The target is an ArsC/Spx/MgsR family protein from Maridesulfovibrio sp.

Target sequence: MDFTIRHIVKETPTKDEFLAWQKIAGVDKKKFVNTNGKKYKDMGLKETIDAMSDAELFELISADGMLVKRPILVNDDFVLIGFKLKEWEERF

Starting nanobody, numbered sequentially along its chain: EVQLVESGGGQVETGGSLRLSCQASGSTSSIFMMAWFRQRPGKEREFVATIRPSDGSTTYGSSVKGRFTISRDNAKSTVYLQMNSLKPEDTAVYYCYAPTLGRVSWGQGTQVTVSS

In silico complex, binder last:
Amino acid sequence: MDFTIRHIVKETPTKDEFLAWQKIAGVDKKKFVNTNGKKYKDMGLKETIDAMSDAELFELISADGMLVKRPILVNDDFVLIGFKLKEWEERF
Amino acid sequence: EVQLVESGGGQVETGGSLRLSCQASGSTSSIFMMAWFRQRPGKEREFVATIRPSDGSTTYGSSVKGRFTISRDNAKSTVYLQMNSLKPEDTAVYYCYAPTLGRVSWGQGTQVTVSS
Repeated sequence: MDFTIRHIVKETPTKDEFLAWQKIAGVDKKKFVNTNGKKYKDMGLKETIDAMSDAELFELISADGMLVKRPILVNDDFVLIGFKLKEWEERF
Repeated sequence: EVQLVESGGGQVETGGSLRLSCQASGSTSSIFMMAWFRQRPGKEREFVATIRPSDGSTTYGSSVKGRFTISRDNAKSTVYLQMNSLKPEDTAVYYCYAPTLGRVSWGQGTQVTVSS
């Protein structure tokens, strides 16, 4: 099985990568967002995220890897977001 | 960078009205949304209203829906908050907000005081 591991803070995914990964994973844009941090709340995102397009949100979080949910596993056929051991085991 | 300047705050009696303005300057072409938040004394900052400049679509916090109206003037890069039927509970510092590429911008706030 081939996959890429990326340090999200050092190599934050681009807007276009998020859009491609979203299409592969078939998930809502919010699955890519780290909602547990002080930064998410301080930036007013909890209240405004639903009024953003997917591309607008991905542009915003691509500029700051601390807003991105991690880890992310990507290969040609699937994308897994966040640590969910059962979901990861089903792919390996 | 985007700078946001609020104006129109002041003191008004219960049942009265005020109109706030927020003018954006700087790299305003990157603004896809503008909003109002407020912070009541001793409370956390809370959402009031949003507007999208592109199509004018709006959302409102439940405590202000039906009484407050957000609107825009795209030529002036300005949004407004028309506040009607004001209550003492609306007393707060009102902040303008705009997300841009990689960050959000907040204004310095304008005080609204509703006296009984």

Every structure and every effect on binding described here is predicted by computer, not measured.

The first step makes M33F+Y97L+L101H+G102V in the nanobody, and predicted affinity falls sharply. In the starting design, Y97 in CDR3 hydrogen-bonds to the target's T48 and M43 backbone, while M33 in CDR1 rests against target T48 and A51. A leucine side chain cannot form those bonds, but the variant has no reliable pose, and any of the changes could be responsible. The starting design remains the baseline.

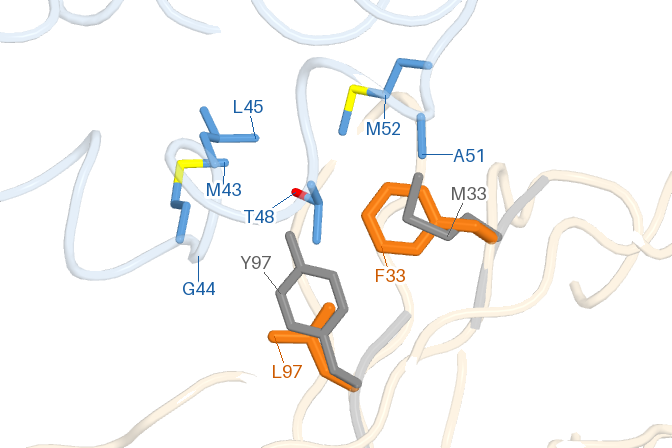
Y97L and M33F are shown near target M43, T48 and A51, with old side chains in gray, new ones in orange and target residues in blue. Dashes in these pictures mark polar contacts in a single prediction; a bond that most other predictions lack is treated as absent in the text.

With R52I alone, in CDR2, the nanobody is predicted to bind far worse. The arginine forms a salt bridge with target E56 and a hydrogen bond to the backbone of target A51. Isoleucine can supply neither, and the binder's placement becomes uncertain, which suggests that R52 is a polar anchor.

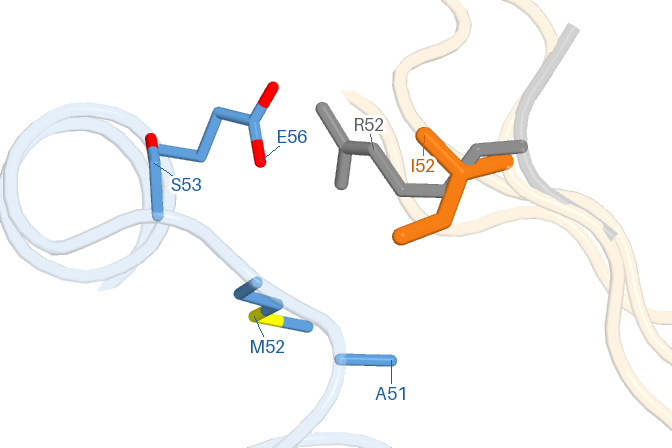
R52I is shown beside target A51, M52, S53 and E56.

F32W+T50I+R52Y+T100N is far inferior to the baseline by the score. It removes the same salt bridge and enlarges binder F32, which lies against target M52 and E56. No dependable pose emerges. Losing R52 may be explanation enough, so the step says little about the other changes.

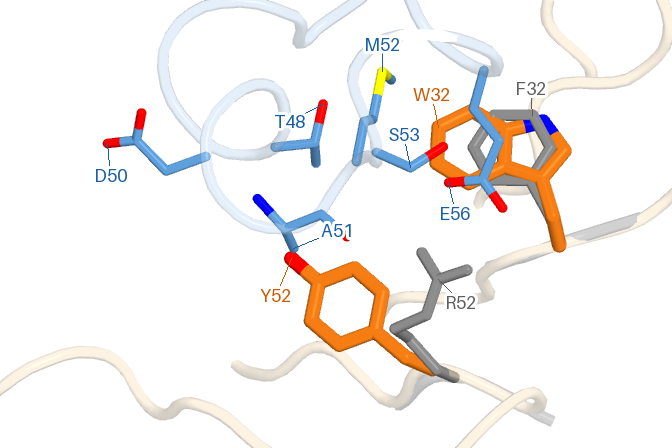
F32W and R52Y appear with target residues including A51, M52 and E56.

The next step rewrites part of CDR3 with L101A+G102R+R103G+V104A, and predicted binding is weaker. The alanines at 101 and 104 still touch target E59 and M43 respectively, but the new arginine finds no lasting partner. Binder Y97 also loses its hydrogen bond to target T48, so the changes may disturb how the loop sits.

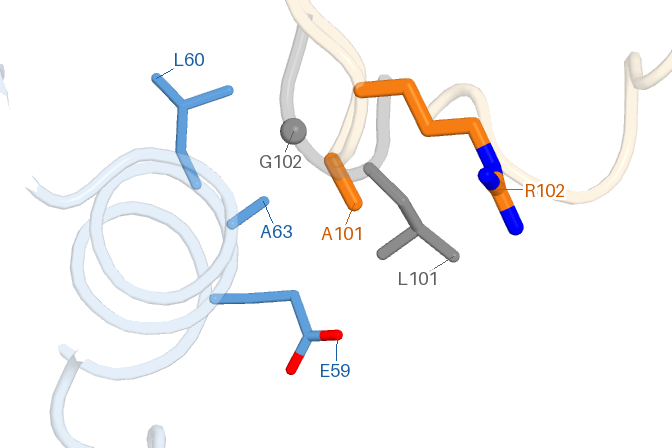
L101A and G102R are drawn near target E59, L60 and A63.

Y97W+V104I comes next, and predicted affinity rises. Tryptophan keeps the hydrogen bond to the target's M43 backbone and still lies against T48, though it no longer hydrogen-bonds there. Isoleucine, one carbon larger than valine, reaches target L60 as well as M43. Better hydrophobic packing may outweigh the contacts that lapse, including binder F37 with target E47 and binder P99 with target M52. Neither change can be credited alone, and both enter the baseline.

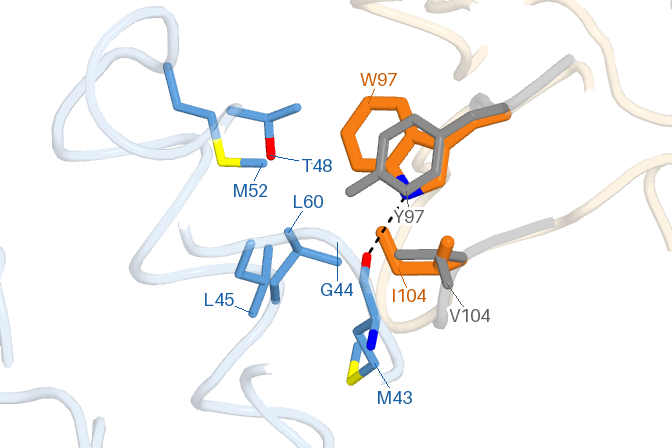
Y97W and V104I are shown among target M43, T48, M52 and L60.

Against this new baseline, F32R+W97P+T100F+L101K is predicted to bind far worse. Positive charges near target E56 and E59 look reasonable, but proline removes the hydrogen bond and packing of binder W97 and may distort the base of CDR3. Without a trustworthy pose, the causes cannot be separated.

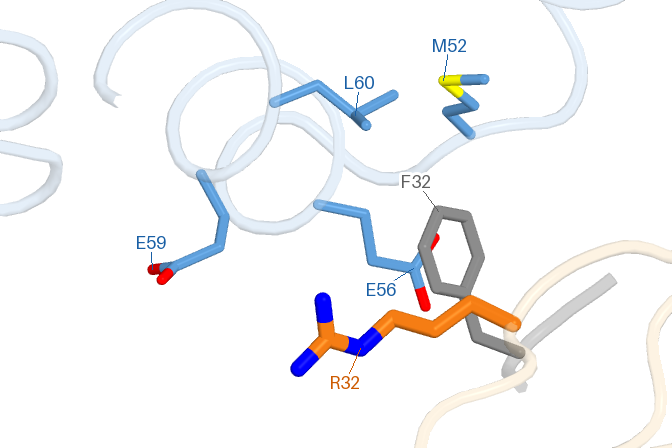
F32R is shown with target M52, E56, E59 and L60.

After T100A+I104D, predicted binding is much weaker. Binder position 100 only grazes target L60 with either side chain, whereas aspartate at 104 keeps target M43 but loses L60. The likelier cause is the cost of placing a charge against this hydrophobic patch.

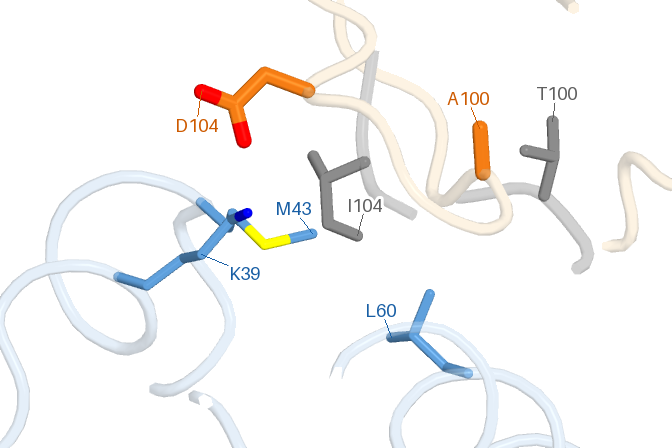
I104D and T100A appear near target K39, M43 and L60.

T28I, in CDR1, leaves predicted affinity about the same. Neither side chain makes a lasting contact with the target, and the change is not kept.

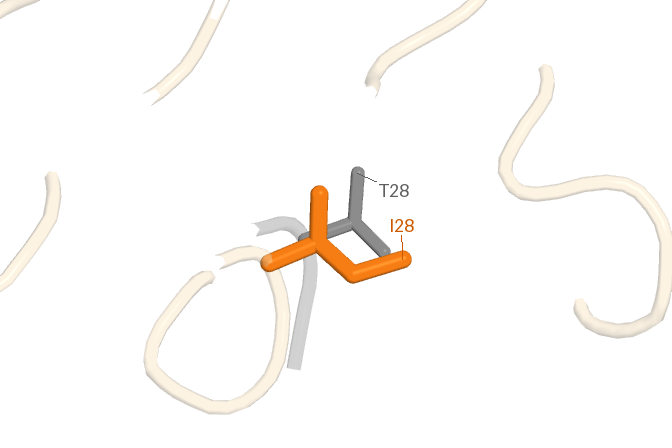
T28I is shown with no target residue close enough to draw.

F32M+T100N is inferior by the score. Methionine keeps the contact with target E56 but loses the one with M52, and asparagine gives up a faint touch on target L60. New packing of binder F47 on target T48 and binder W97 on target M52 apparently does not compensate.

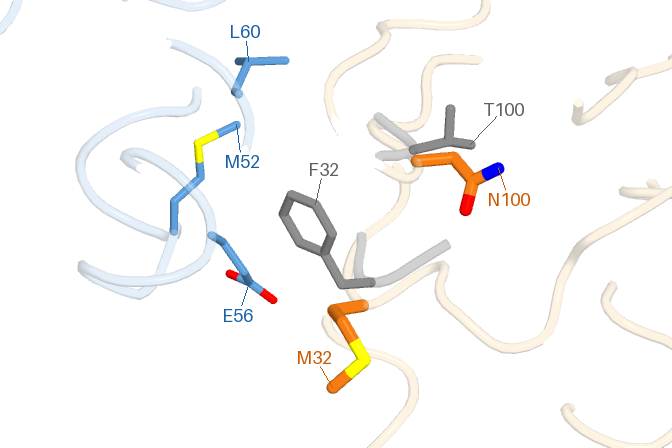
F32M and T100N are drawn beside target M52, E56 and L60.

With R52V+L101F, predicted affinity falls steeply. Valine cannot reproduce the arginine's bonds to target E56 and A51, and the binder again lacks a well-defined pose. This agrees with R52I, although a bulkier residue against target E59 may also contribute.

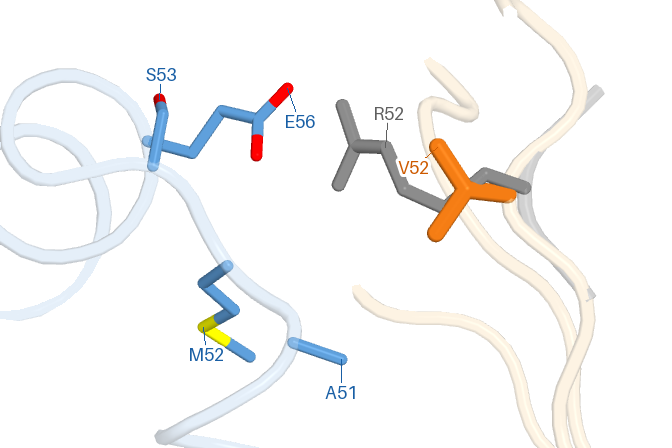
R52V is shown next to target A51, M52, S53 and E56.

The pair F32H+I104Y is predicted to bind much worse. Histidine puts a more polar ring beside target E56, and tyrosine may be too large for the spot that isoleucine occupies on target M43 and L60. Both readings are tentative because the variant cannot be placed reliably.

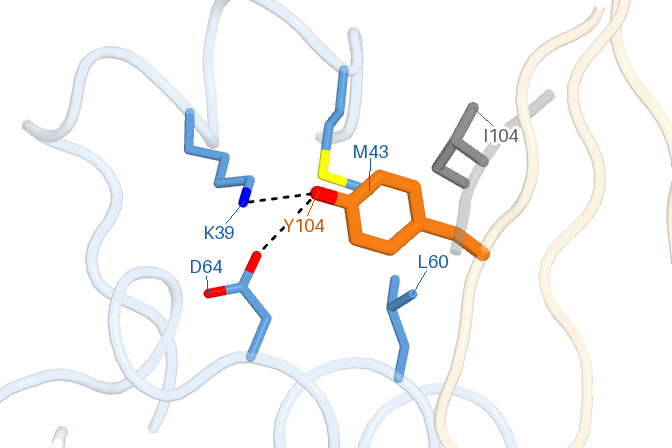
I104Y appears with target K39, M43, L60 and D64.

T28I+M33L+T50I+P53V is superior by the score. Leucine at 33 keeps target A51 and M52 but lets go of T48, which the new isoleucine at 50 now covers. Meanwhile, target M52 gains contact with binder W97 and loses it with binder F32. Positions 28 and 53 make no stable contact, so repacking at 33 and 50 is the plausible source of the gain, though no variant isolates it. All four changes join the baseline.

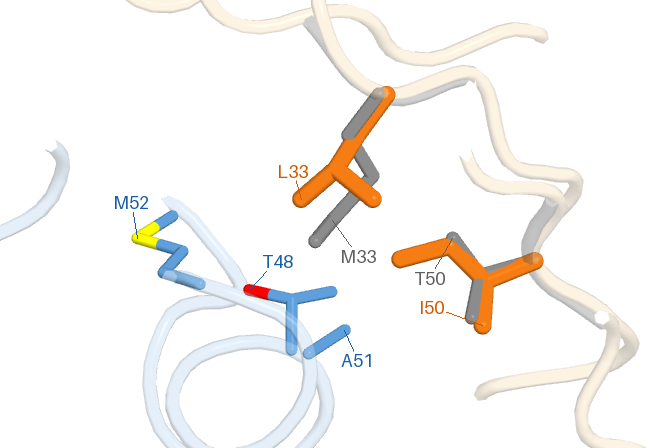
M33L and T50I are shown against target T48, A51 and M52.

Reversing a CDR3 charge with R103E leaves predicted binding essentially unchanged. Either residue merely brushes target L60, so charge here seems to matter little. The baseline keeps R103.

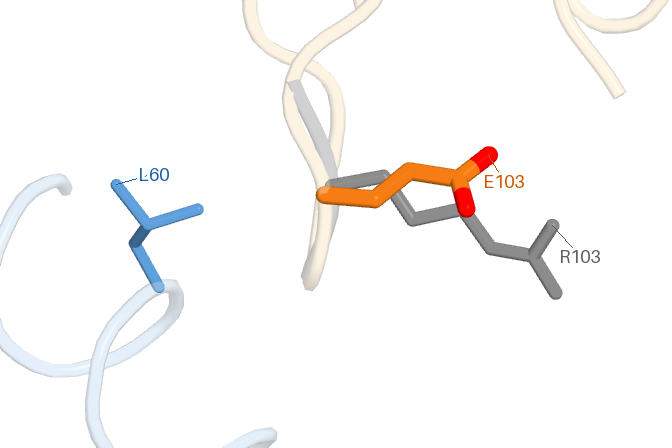
R103E is drawn near target L60.

With P99L, also in CDR3, predicted affinity rises. The proline has no consistent target contact in the baseline, whereas leucine nestles against target M52 and L60, and binder I104 now reaches target L45 too. Leucine probably fills a gap over this hydrophobic surface, and removing proline may also let the loop settle. The change is carried forward.

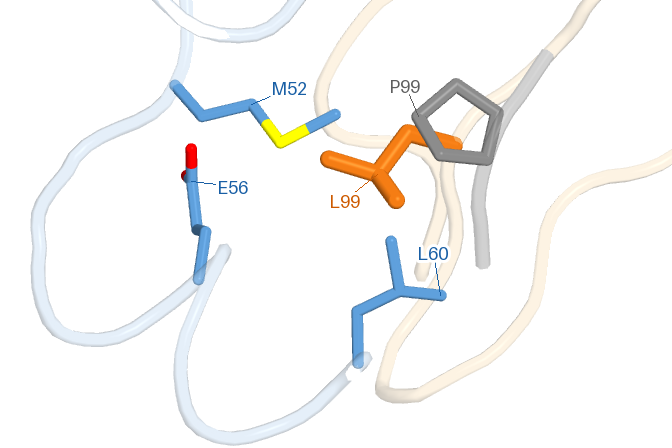
P99L is shown with target M52, E56 and L60.

F32Y+L101A is about level with the baseline by the score. Tyrosine stays against target E56 and adds a hydrogen bond to target E59, while alanine gives up most of the leucine's packing on that same glutamate. The effects may cancel, or both may be small. Neither change is kept.

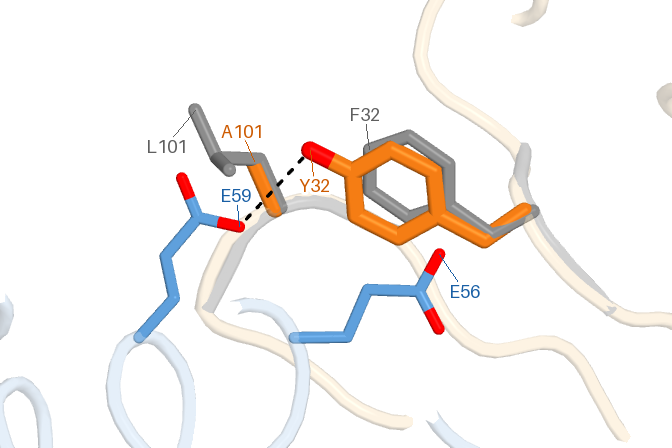
F32Y and L101A appear beside target E56 and E59.

R103E is tried again, now with L99 in place, and predicted affinity holds roughly steady. The position still only skims target L60, and the baseline stays as it is.

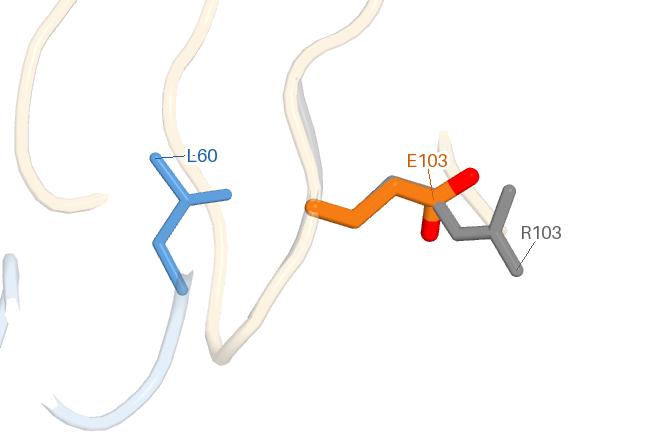
R103E is shown alongside target L60.

With L33F, the nanobody is predicted to bind far worse. Phenylalanine still touches target A51 and M52, but binder F32 loses target E56 and binder W97 loses target M52. The larger, rigid ring probably pushes its neighbors out of place, so a change can keep its own contacts and still be costly.

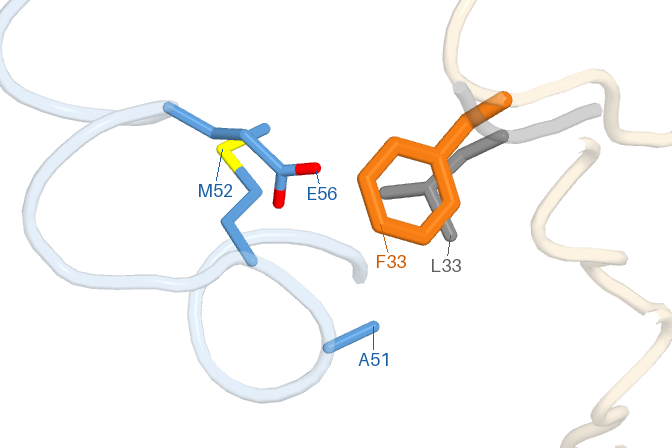
L33F is drawn with target A51, M52 and E56.

The best design overall carries T28I+M33L+T50I+P53V+Y97W+P99L+V104I. It is predicted to bind far better than the starting nanobody, and its interface is modelled with confidence.

Final sequence: EVQLVESGGGQVETGGSLRLSCQASGSISSIFLMAWFRQRPGKEREFVAIIRVSDGSTTYGSSVKGRFTISRDNAKSTVYLQMNSLKPEDTAVYYCWALTLGRISWGQGTQVTVSS

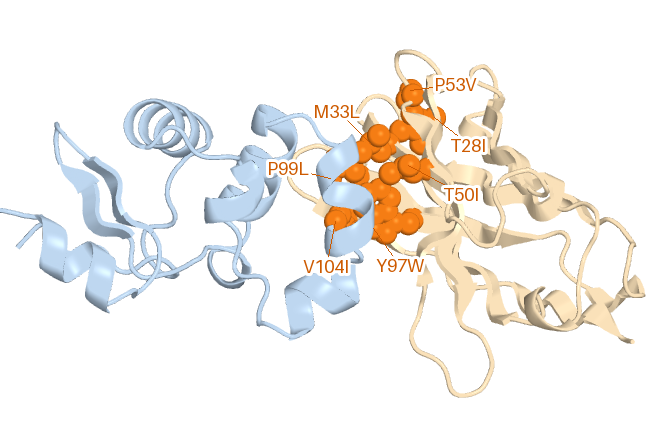
The whole final complex is shown with the target in pale blue, the binder in pale orange and the side chains that differ from the start as orange spheres.

Against this target, the predictions favor closely fitted hydrophobic side chains held by polar anchors. In the binder, R52 pairs with target E56 and bonds to the A51 backbone, while W97 combines a broad ring with a hydrogen bond to the target's M43 backbone. Around them, medium-sized aliphatic residues are favored: binder L33 and I50 cover target T48, A51 and M52, and binder L99 and I104 cover target M43, L45, M52 and L60. Phenylalanine at 32, or perhaps tyrosine, suits the edge by target E56.

The binder's framework also contributes, though no step tests it. F37 and F47 lie against the target around G44, E47 and T48, binder E44 forms a salt bridge with target K41, and binder W106 bonds to the target's D42 backbone. Binder positions 28 and 103 tolerate the single changes tried.

The predictions argue most directly against replacing R52 or putting phenylalanine at 33. On the weaker evidence of combined changes, they also disfavor losing the hydrogen-bonding ring at 97 and placing a charged, tiny or bulky aromatic side chain at 104.